The target is an ImmA/IrrE family metallo-endopeptidase from Corynebacterium, possibly a single domain of it, and the binder is a nanobody.

Target sequence: MNLTHHDGGRKGYWHPASRTISTRRGLTIAEYKSTLTHEIAHAFHGDHYCHGHYKQRQERRADKWAANLLLSPRDVEEALIFNPYPAVAAYDLEVTQHLLETWLRTNHEKITTQPH

Starting nanobody: QVQLVESGGGLVQAGGSLRLSCAASGFTVSSYNNHWYRQAPGKEREWVAAINKDGDDTHYADSVKGRFTISRDNAKNTVYLQMNSLKPEDTAVYYCNVRRFLLGYGFEDYWGQGTQVTVSA

Folding the sequences together gives this model.
């Protein structure tokens, strides 16, 4: 698996044929951790190019896998008790708001604190 | 020794302005996410504003959005809260917080002692 960087475009790419992950330069720490882990999910699952429903399933699986790797119920609950707004809790957890919201959609029963 | 000291609180009439300062010693504020909280008597502590450690993103509670501005001066190791168009419901003790996530251990927090803001009708 090869790691590289690029300018512009999407935050991250997975290239199945060359087994290469590329991340955009200039990402914040939260963006880089979330993006890199999402692309690693594609590498781990052996995802290939596809379209439509199959692509959406690959992306949902990659997001869920990355979210569960980077976030725990204890840390998410502590972040939300401290601040219930997902944008701020995500800062504090060093992930993107998108990744935190992905975690919440699939793990809400593991915590008692409600996000705003 | 690690310390956060808030200052700039006081009594002000509704519609007035105050600037709160939070001076840090013993650590660098830009290594942490910075928050302001407030607590009115008999109420739970309420988040007010945040600035991330990179300094490029800020967020505000809906109740203060458009009236309050969080900022940071790294050279003075100080976080500020500019409060404009103050209302009686802004009356509270205001607390400065710094927070970071430590992989494997969870969160590390430091809090100041608070500064009283009183807004008269």
């Amino acid at each position: 698996m090869n790691l590289t960087h690029h300018d512009g475009g999407r935050k991250g790419y997975w290239h199945p044929a060359s087994r290469t992950i590329s991340t955009r330069r200039g990402l914040t720490i939260a963006e880089y951790k979330s993006t890199l882990t999402h692309e690693i999910a594609h590498a781990f699952h052996g995802d290939h190019y596809c379209h439509g429903h199959y692509k959406q399933r690959q992306e949902r699986r990659a997001d869920k896998w990355a979210a569960n790797l980077l976030l725990s119920p204890r840390d998410v609950e502590e972040a939300l008790i401290f601040n219930p707004y997902p944008a701020v809790a995500a800062y504090d957890l060093e992930v993107t708001q998108h990744l935190l919201e992905t975690w919440l959609r699939t793990n809400h029963e593991k915590i008692t604190t409600q996000p705003h | 020794q690690v310390q956060l000291v808030e200052s700039g609180g006081g009594l002000v009439q509704a519609g007035g302005s105050l600037r709160l300062s939070c001076a840090a010693s013993g650590f660098t504020v830009s290594s942490y996410n910075n928050h302001w909280y407030r607590q009115a008597p008999g109420k739970e502590r309420e988040w007010v504003a945040a600035i991330n450690k990179d300094g490029d993103d800020t967020h505000y509670a809906d109740s203060v959005k458009g009236r309050f501005t969080i900022s940071r001066d790294n050279a003075k190791n100080t976080v500020y809260l500019q409060m404009n168009s103050l209302k009686p419901e802004d009356t509270a003790v205001y607390y400065c917080n710094v927070r970071r996530f430590l992989l494997g251990y969870g969160f590390e927090d430091y809090w100041g002692q608070g500064t009283q803001v009183t807004v008269s009708a």

The site is largely helical. It combines the target's aromatic and aliphatic side chains, including F82, V88, Y91 and L93, with its acidic D75, E78, D92 and E94. The starting nanobody meets it with all three CDRs and with framework residues Y37 and W47. Numbering runs sequentially along each chain, without an antibody scheme. All structures here are computed, so every effect on binding is a prediction, not a measurement.

## Candidate 1: H35Y+N97L+R99F

Binder H35 hydrogen-bonds to target D92. In CDR3, N97 has no lasting contact, while R99 forms a salt bridge with the same aspartate and lies against target F82.

The candidate is predicted to bind much more weakly than the start, and it cannot be placed reliably on the target. Burying a carboxylate is costly without polar partners, so disturbing those of D92 is a likely cause, though the substitutions cannot be separated.

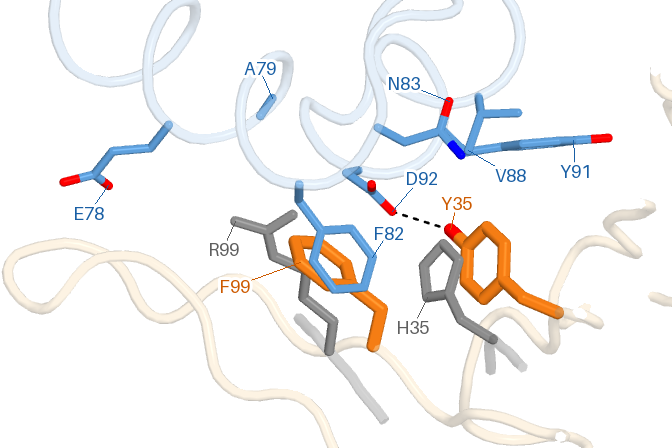
R99F and H35Y near target F82, Y91 and D92, with old side chains gray, new ones orange and target residues blue. These views use one predicted model apiece and draw its polar contacts as dashes; the description keeps to bonds found in a majority of the models.

## Candidate 2: N52F

In CDR2, N52 rests against target Y91.

Phenylalanine is expected to enhance affinity, and this becomes the running best. F52 touches both Y91 and V88 of the target, and the ring probably covers this nonpolar surface better than a small amide. Binder D54 also gains contact with target T28 and I29, including a hydrogen bond to the I29 backbone, while binder H59 leaves Y91.

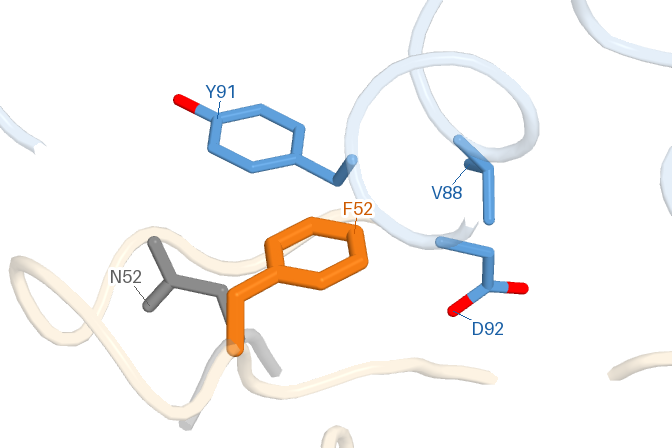
N52F with target V88, Y91 and D92.

## Candidate 3: H35R+D57L+F107R

H35 bonds to target D92, and CDR2's D57 both touches and hydrogen-bonds to target Y91. F107 in CDR3 lies among target E78, A79, F82, D92 and L93.

This combination scores far below the running best, with no dependable binding mode. Arginine might seem suited to an acidic site, but it may be too long at 35 and too polar at 107.

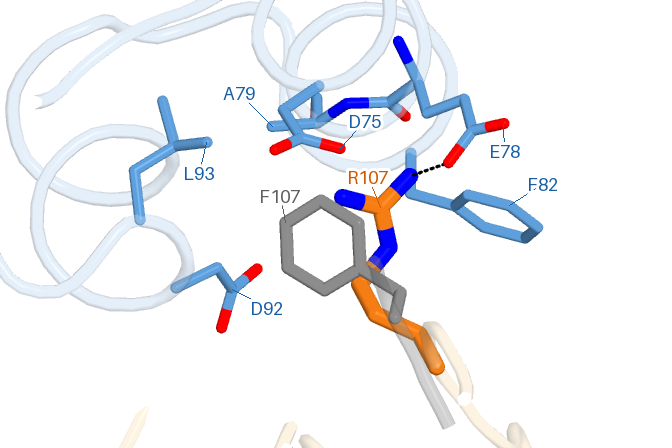
F107R with target E78, A79, F82, D92 and L93.

## Candidate 4: N33F

N33, in CDR1, hydrogen-bonds to target D92 and the backbone of target Y91.

This substitution alone is expected to reduce affinity sharply, and the modeled complex becomes uncertain. A phenyl ring can make neither bond and probably crowds a spot suited to a small polar group.

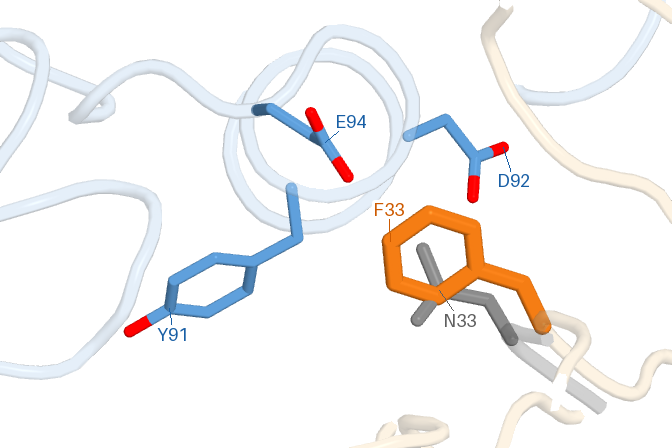
N33F with target Y91, D92 and E94.

## Candidate 5: L103Y

L103, in CDR3, makes no consistent contact with the target.

With tyrosine here, the nanobody is predicted to bind more tightly, and the substitution joins N52F in the running best. Y103 hydrogen-bonds to the backbone of target L69 and leans against L70. Its longer reach and hydroxyl apparently extend the interface.

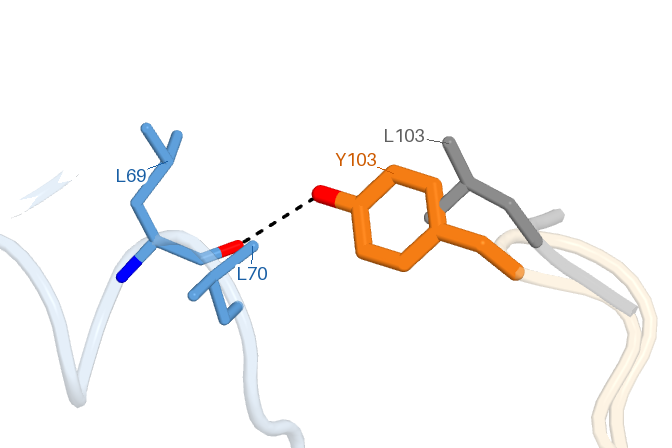
L103Y with target L69 and L70.

## Candidate 6: F52M+G106R+F107Q

F52 covers target V88 and Y91. In CDR3, G106 grazes target D75, and F107 fills the patch around target A79, F82 and L93.

The result scores far below the running best and has no trustworthy placement. Removing two aromatic rings plausibly costs nonpolar contact, and replacing glycine may also strain the loop.

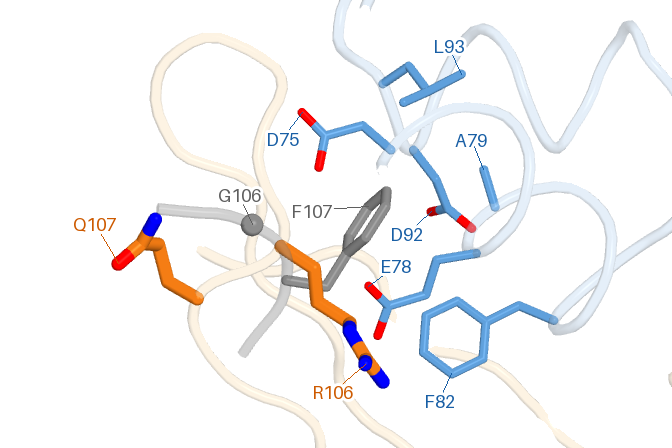
F107Q and G106R, laid onto the earlier design's pose, near target D75, F82 and L93.

## Candidate 7: F52L+D54N+Y105A

F52 touches target V88 and Y91, D54 bonds to the backbone of target I29, and CDR3's Y105 only brushes target R74.

Together these substitutions are expected to reduce affinity. L52 keeps Y91 but loses V88, neither N54 nor A105 holds a contact, and binder D57 no longer lies against Y91. Thinner coverage around that tyrosine may contribute.

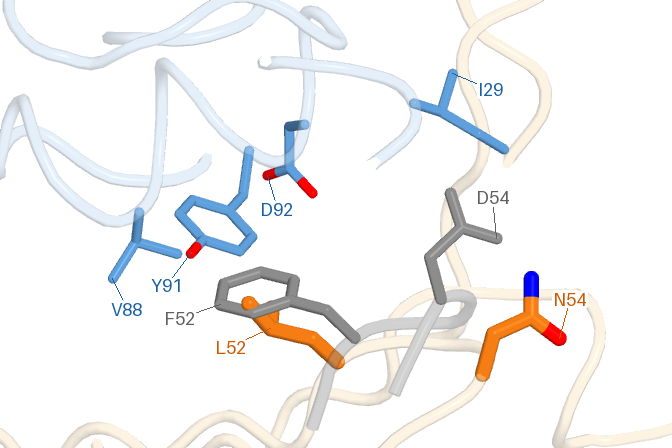
F52L and D54N with target I29, V88 and Y91.

## Candidate 8: F52A+D54E+F101Y

F52 sits against target V88 and Y91, and D54 against I29. In CDR3, F101 contacts target D75, L93 and E94.

The candidate is predicted to bind more weakly. E54 preserves the I29 contacts, and Y101 and the binder's G106 backbone gain hydrogen bonds to D75. However, A52 misses V88, and binder R99 loses its salt bridge to target D92. These losses seem to outweigh the new bonds.

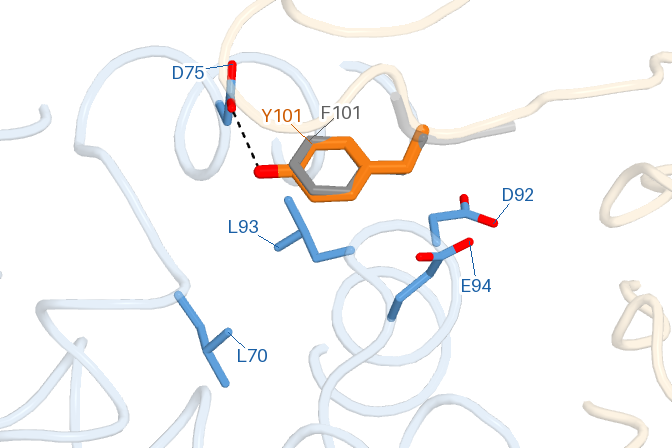
F101Y with target D75, L93 and E94.

## Candidate 9: D57A

D57 lies against target Y91 and hydrogen-bonds to it.

Alanine scores level with the running best and is not carried forward. A57 still touches Y91 without the bond, and binder F101 slips off target E94. The bond probably adds little, perhaps because water can replace it.

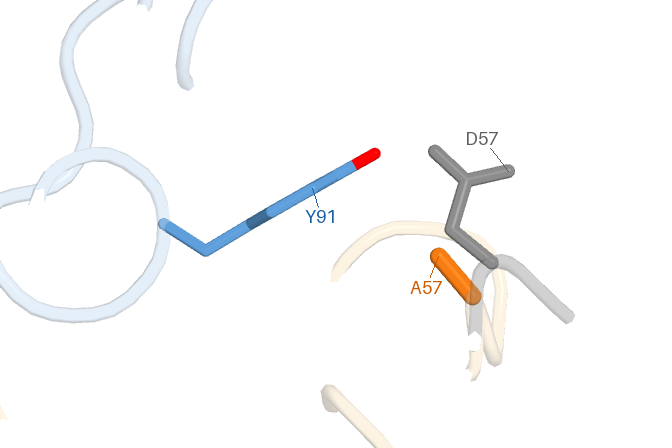
D57A with target Y91.

## Candidate 10: F52Y+G55N+D109V

F52 contacts target V88 and Y91, G55 in CDR2 has no regular partner, and D109 in CDR3 sits against target F82.

This set is predicted to bind more tightly, and all three substitutions enter the running best. Y52 keeps Y91 but not V88, N55 skims target T28 and Y91, and V109 stays against F82. Binder H59 gains target A87. Valine may suit a phenyl ring better than aspartate does, and it removes a negative charge near an acidic surface, but no single substitution can be credited.

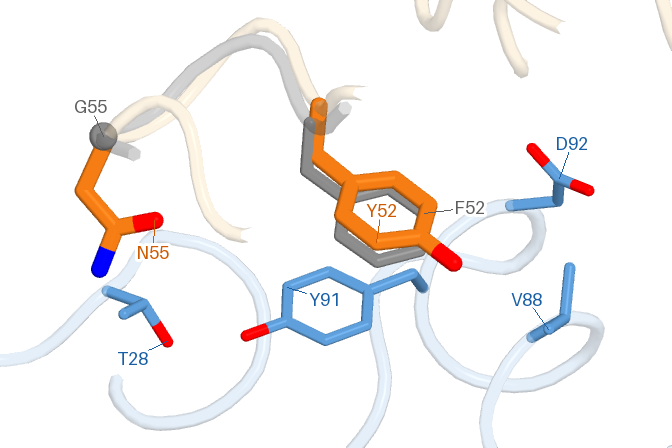
F52Y and G55N with target T28, V88 and Y91.

## Candidate 11: D54N+F101Y+V109T

D54 meets target T28 and I29, F101 meets D75, L93 and E94, and V109 meets F82.

The variant scores below the running best. Y101 again bonds to D75, the binder's G104 backbone bonds to target R74, and T109 retains F82. N54 touches I29 without a hydrogen bond, and binder H59 loses A87. Added hydroxyls beside nonpolar surfaces may carry a cost, though the contacts do not settle it.

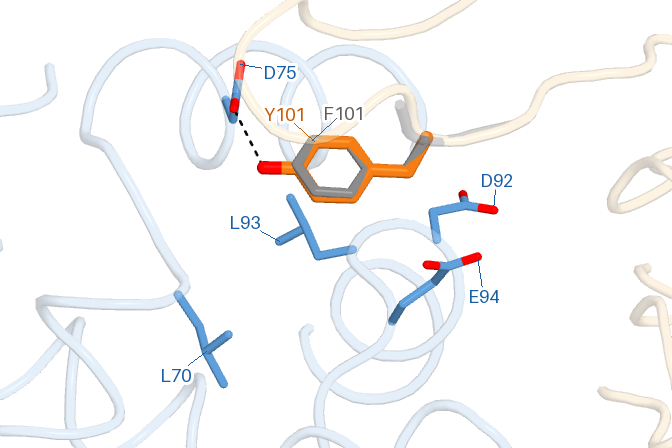
F101Y with target L70, D75, L93 and E94.

## Candidate 12: Y52V

The ring of Y52 rests against target Y91.

Valine is expected to reduce affinity. It still touches Y91, but binder D57 no longer nestles against that ring, and binder H59 loses target A87. The aromatic side chain may therefore support its CDR2 neighbors as well as make its own contact.

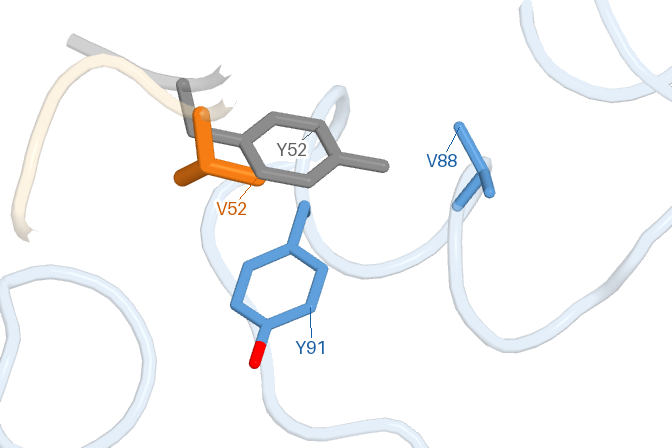
Y52V with target V88 and Y91.

## Candidate 13: D54E+R99K+F107K

D54 contacts target T28 and I29, R99 pairs with target D92 beside F82, and F107 occupies the patch around target A79 and L93.

Much weaker binding is predicted. E54 and K99 keep their predecessors' contacts, whereas K107 only grazes target D75, A79 and D92. Binder W111 gains F82, but binder D57, H59 and F101 each lose contact. Replacing the ring at 107 with a flexible, charged chain is the likeliest cause.

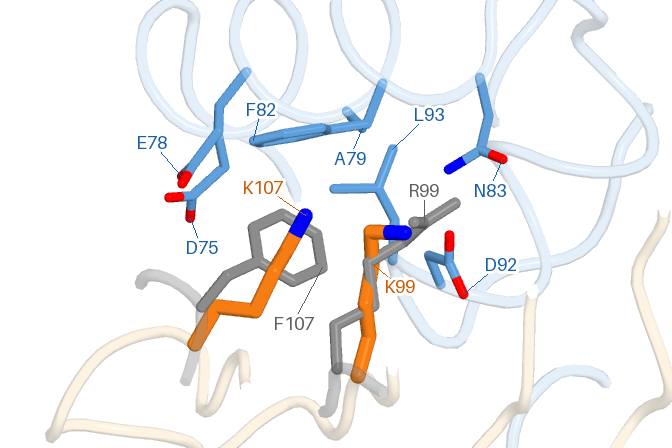
F107K and R99K with target A79, F82, D92 and L93.

## Candidate 14: Y52I

Y52 lies against target Y91, as does binder D57.

Isoleucine scores below the running best. I52 retains Y91 and binder N55 settles against target T28, but D57 leaves Y91 entirely and binder H59 loses target A87. As with valine, hydrophobicity alone seems insufficient, and a flat ring appears to fit better than a branched chain.

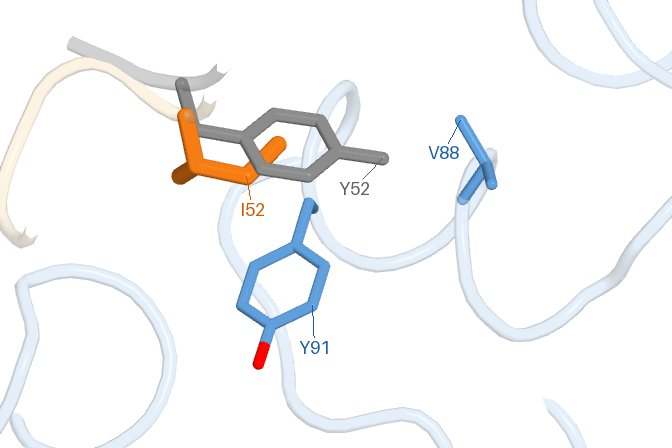
Y52I with target V88 and Y91.

## Candidate 15: F101Y+F107I+V109I

F101 touches target D75, L93 and E94. F107 reaches from target E78 and A79 to F82, D92 and L93, and V109 adjoins F82.

These substitutions are expected to reduce affinity. Y101 bonds to D75, but I107 loses F82 and D92, and I109 only brushes E78. Binder R45 and W111 gain contact with F82, while binder Y37 loses its bond to that residue's backbone, and R99 trades F82 for a bond to the A79 backbone. The rearranged surface probably fits F82 less well.

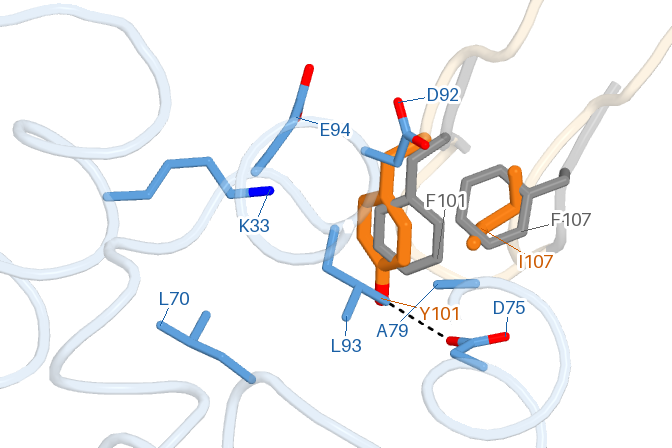
F107I and F101Y with target D75, A79, D92 and L93.

## Candidate 16: H35Q

H35 hydrogen-bonds to target D92.

With glutamine, the nanobody is predicted to bind more weakly. Q35 hardly reaches D92, binder N33 loses its bond to the target's Y91 backbone, and binder H59 loses target A87. Glutamine can donate hydrogen bonds, but the rigid imidazole probably positions its donor better.

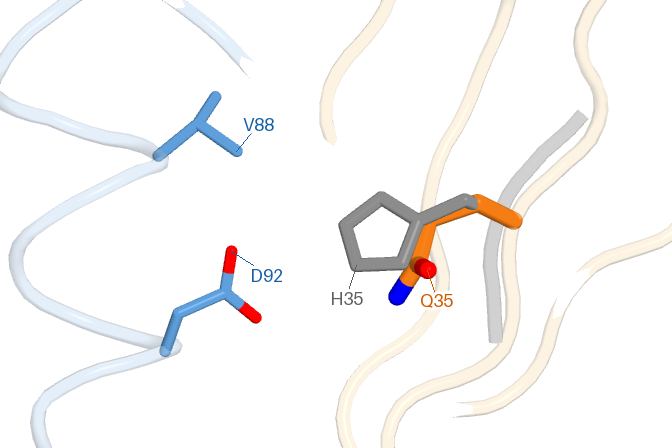
H35Q with target V88 and D92.

## Candidate 17: D54N

D54 touches target T28 and I29 and bonds to the I29 backbone.

Predicted affinity is essentially unchanged, and the running best stays. N54 keeps only the contact with I29, so the bond appears dispensable. This suggests that candidate 11's loss involves F101Y, V109T or both.

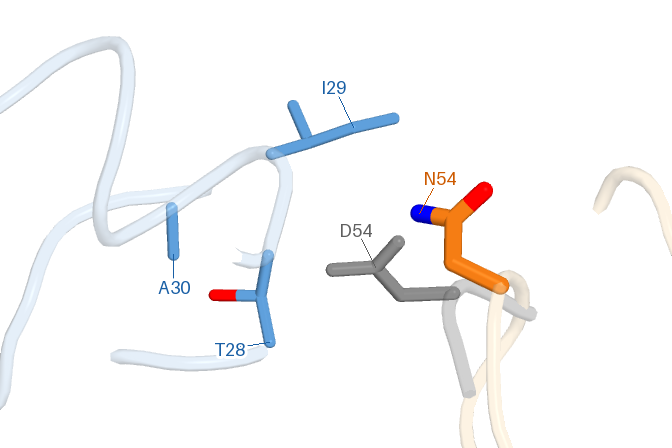
D54N with target T28, I29 and A30.

## What the target wants

The overall best is candidate 10, which carries N52Y+G55N+L103Y+D109V relative to the start. It is predicted to bind much more tightly than the starting nanobody, and its modeled interface is confident.

Final sequence: QVQLVESGGGLVQAGGSLRLSCAASGFTVSSYNNHWYRQAPGKEREWVAAIYKDNDDTHYADSVKGRFTISRDNAKNTVYLQMNSLKPEDTAVYYCNVRRFLYGYGFEVYWGQGTQVTVSA

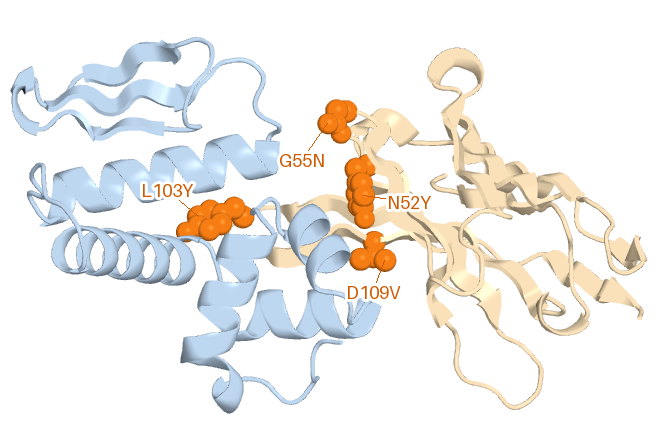
The final complex, with the target pale blue, the binder pale orange and side chains that differ from the start as orange spheres.

The predictions favor a precise polar core around target D92, formed by binder N33, H35 and R99. Single substitutions support keeping N33 and H35, while R99 is tested only in combinations.

Around that core, they favor aromatic rings on the binder: tyrosine or phenylalanine at 52 against target Y91, tyrosine at 103 reaching target L69 and L70, and phenylalanine at 107 among target A79, F82 and L93. Binder V109 beside target F82 belongs to the best design, although its contribution is not isolated. Binder positions 54 and 57 can each give up a hydrogen bond with little predicted effect.

The models argue against bulk at 33, branched aliphatic side chains at 52, and charged or polar ones at 107. Every combination containing F101Y also falls short despite its added hydrogen bond, so a new contact is not enough to predict tighter binding.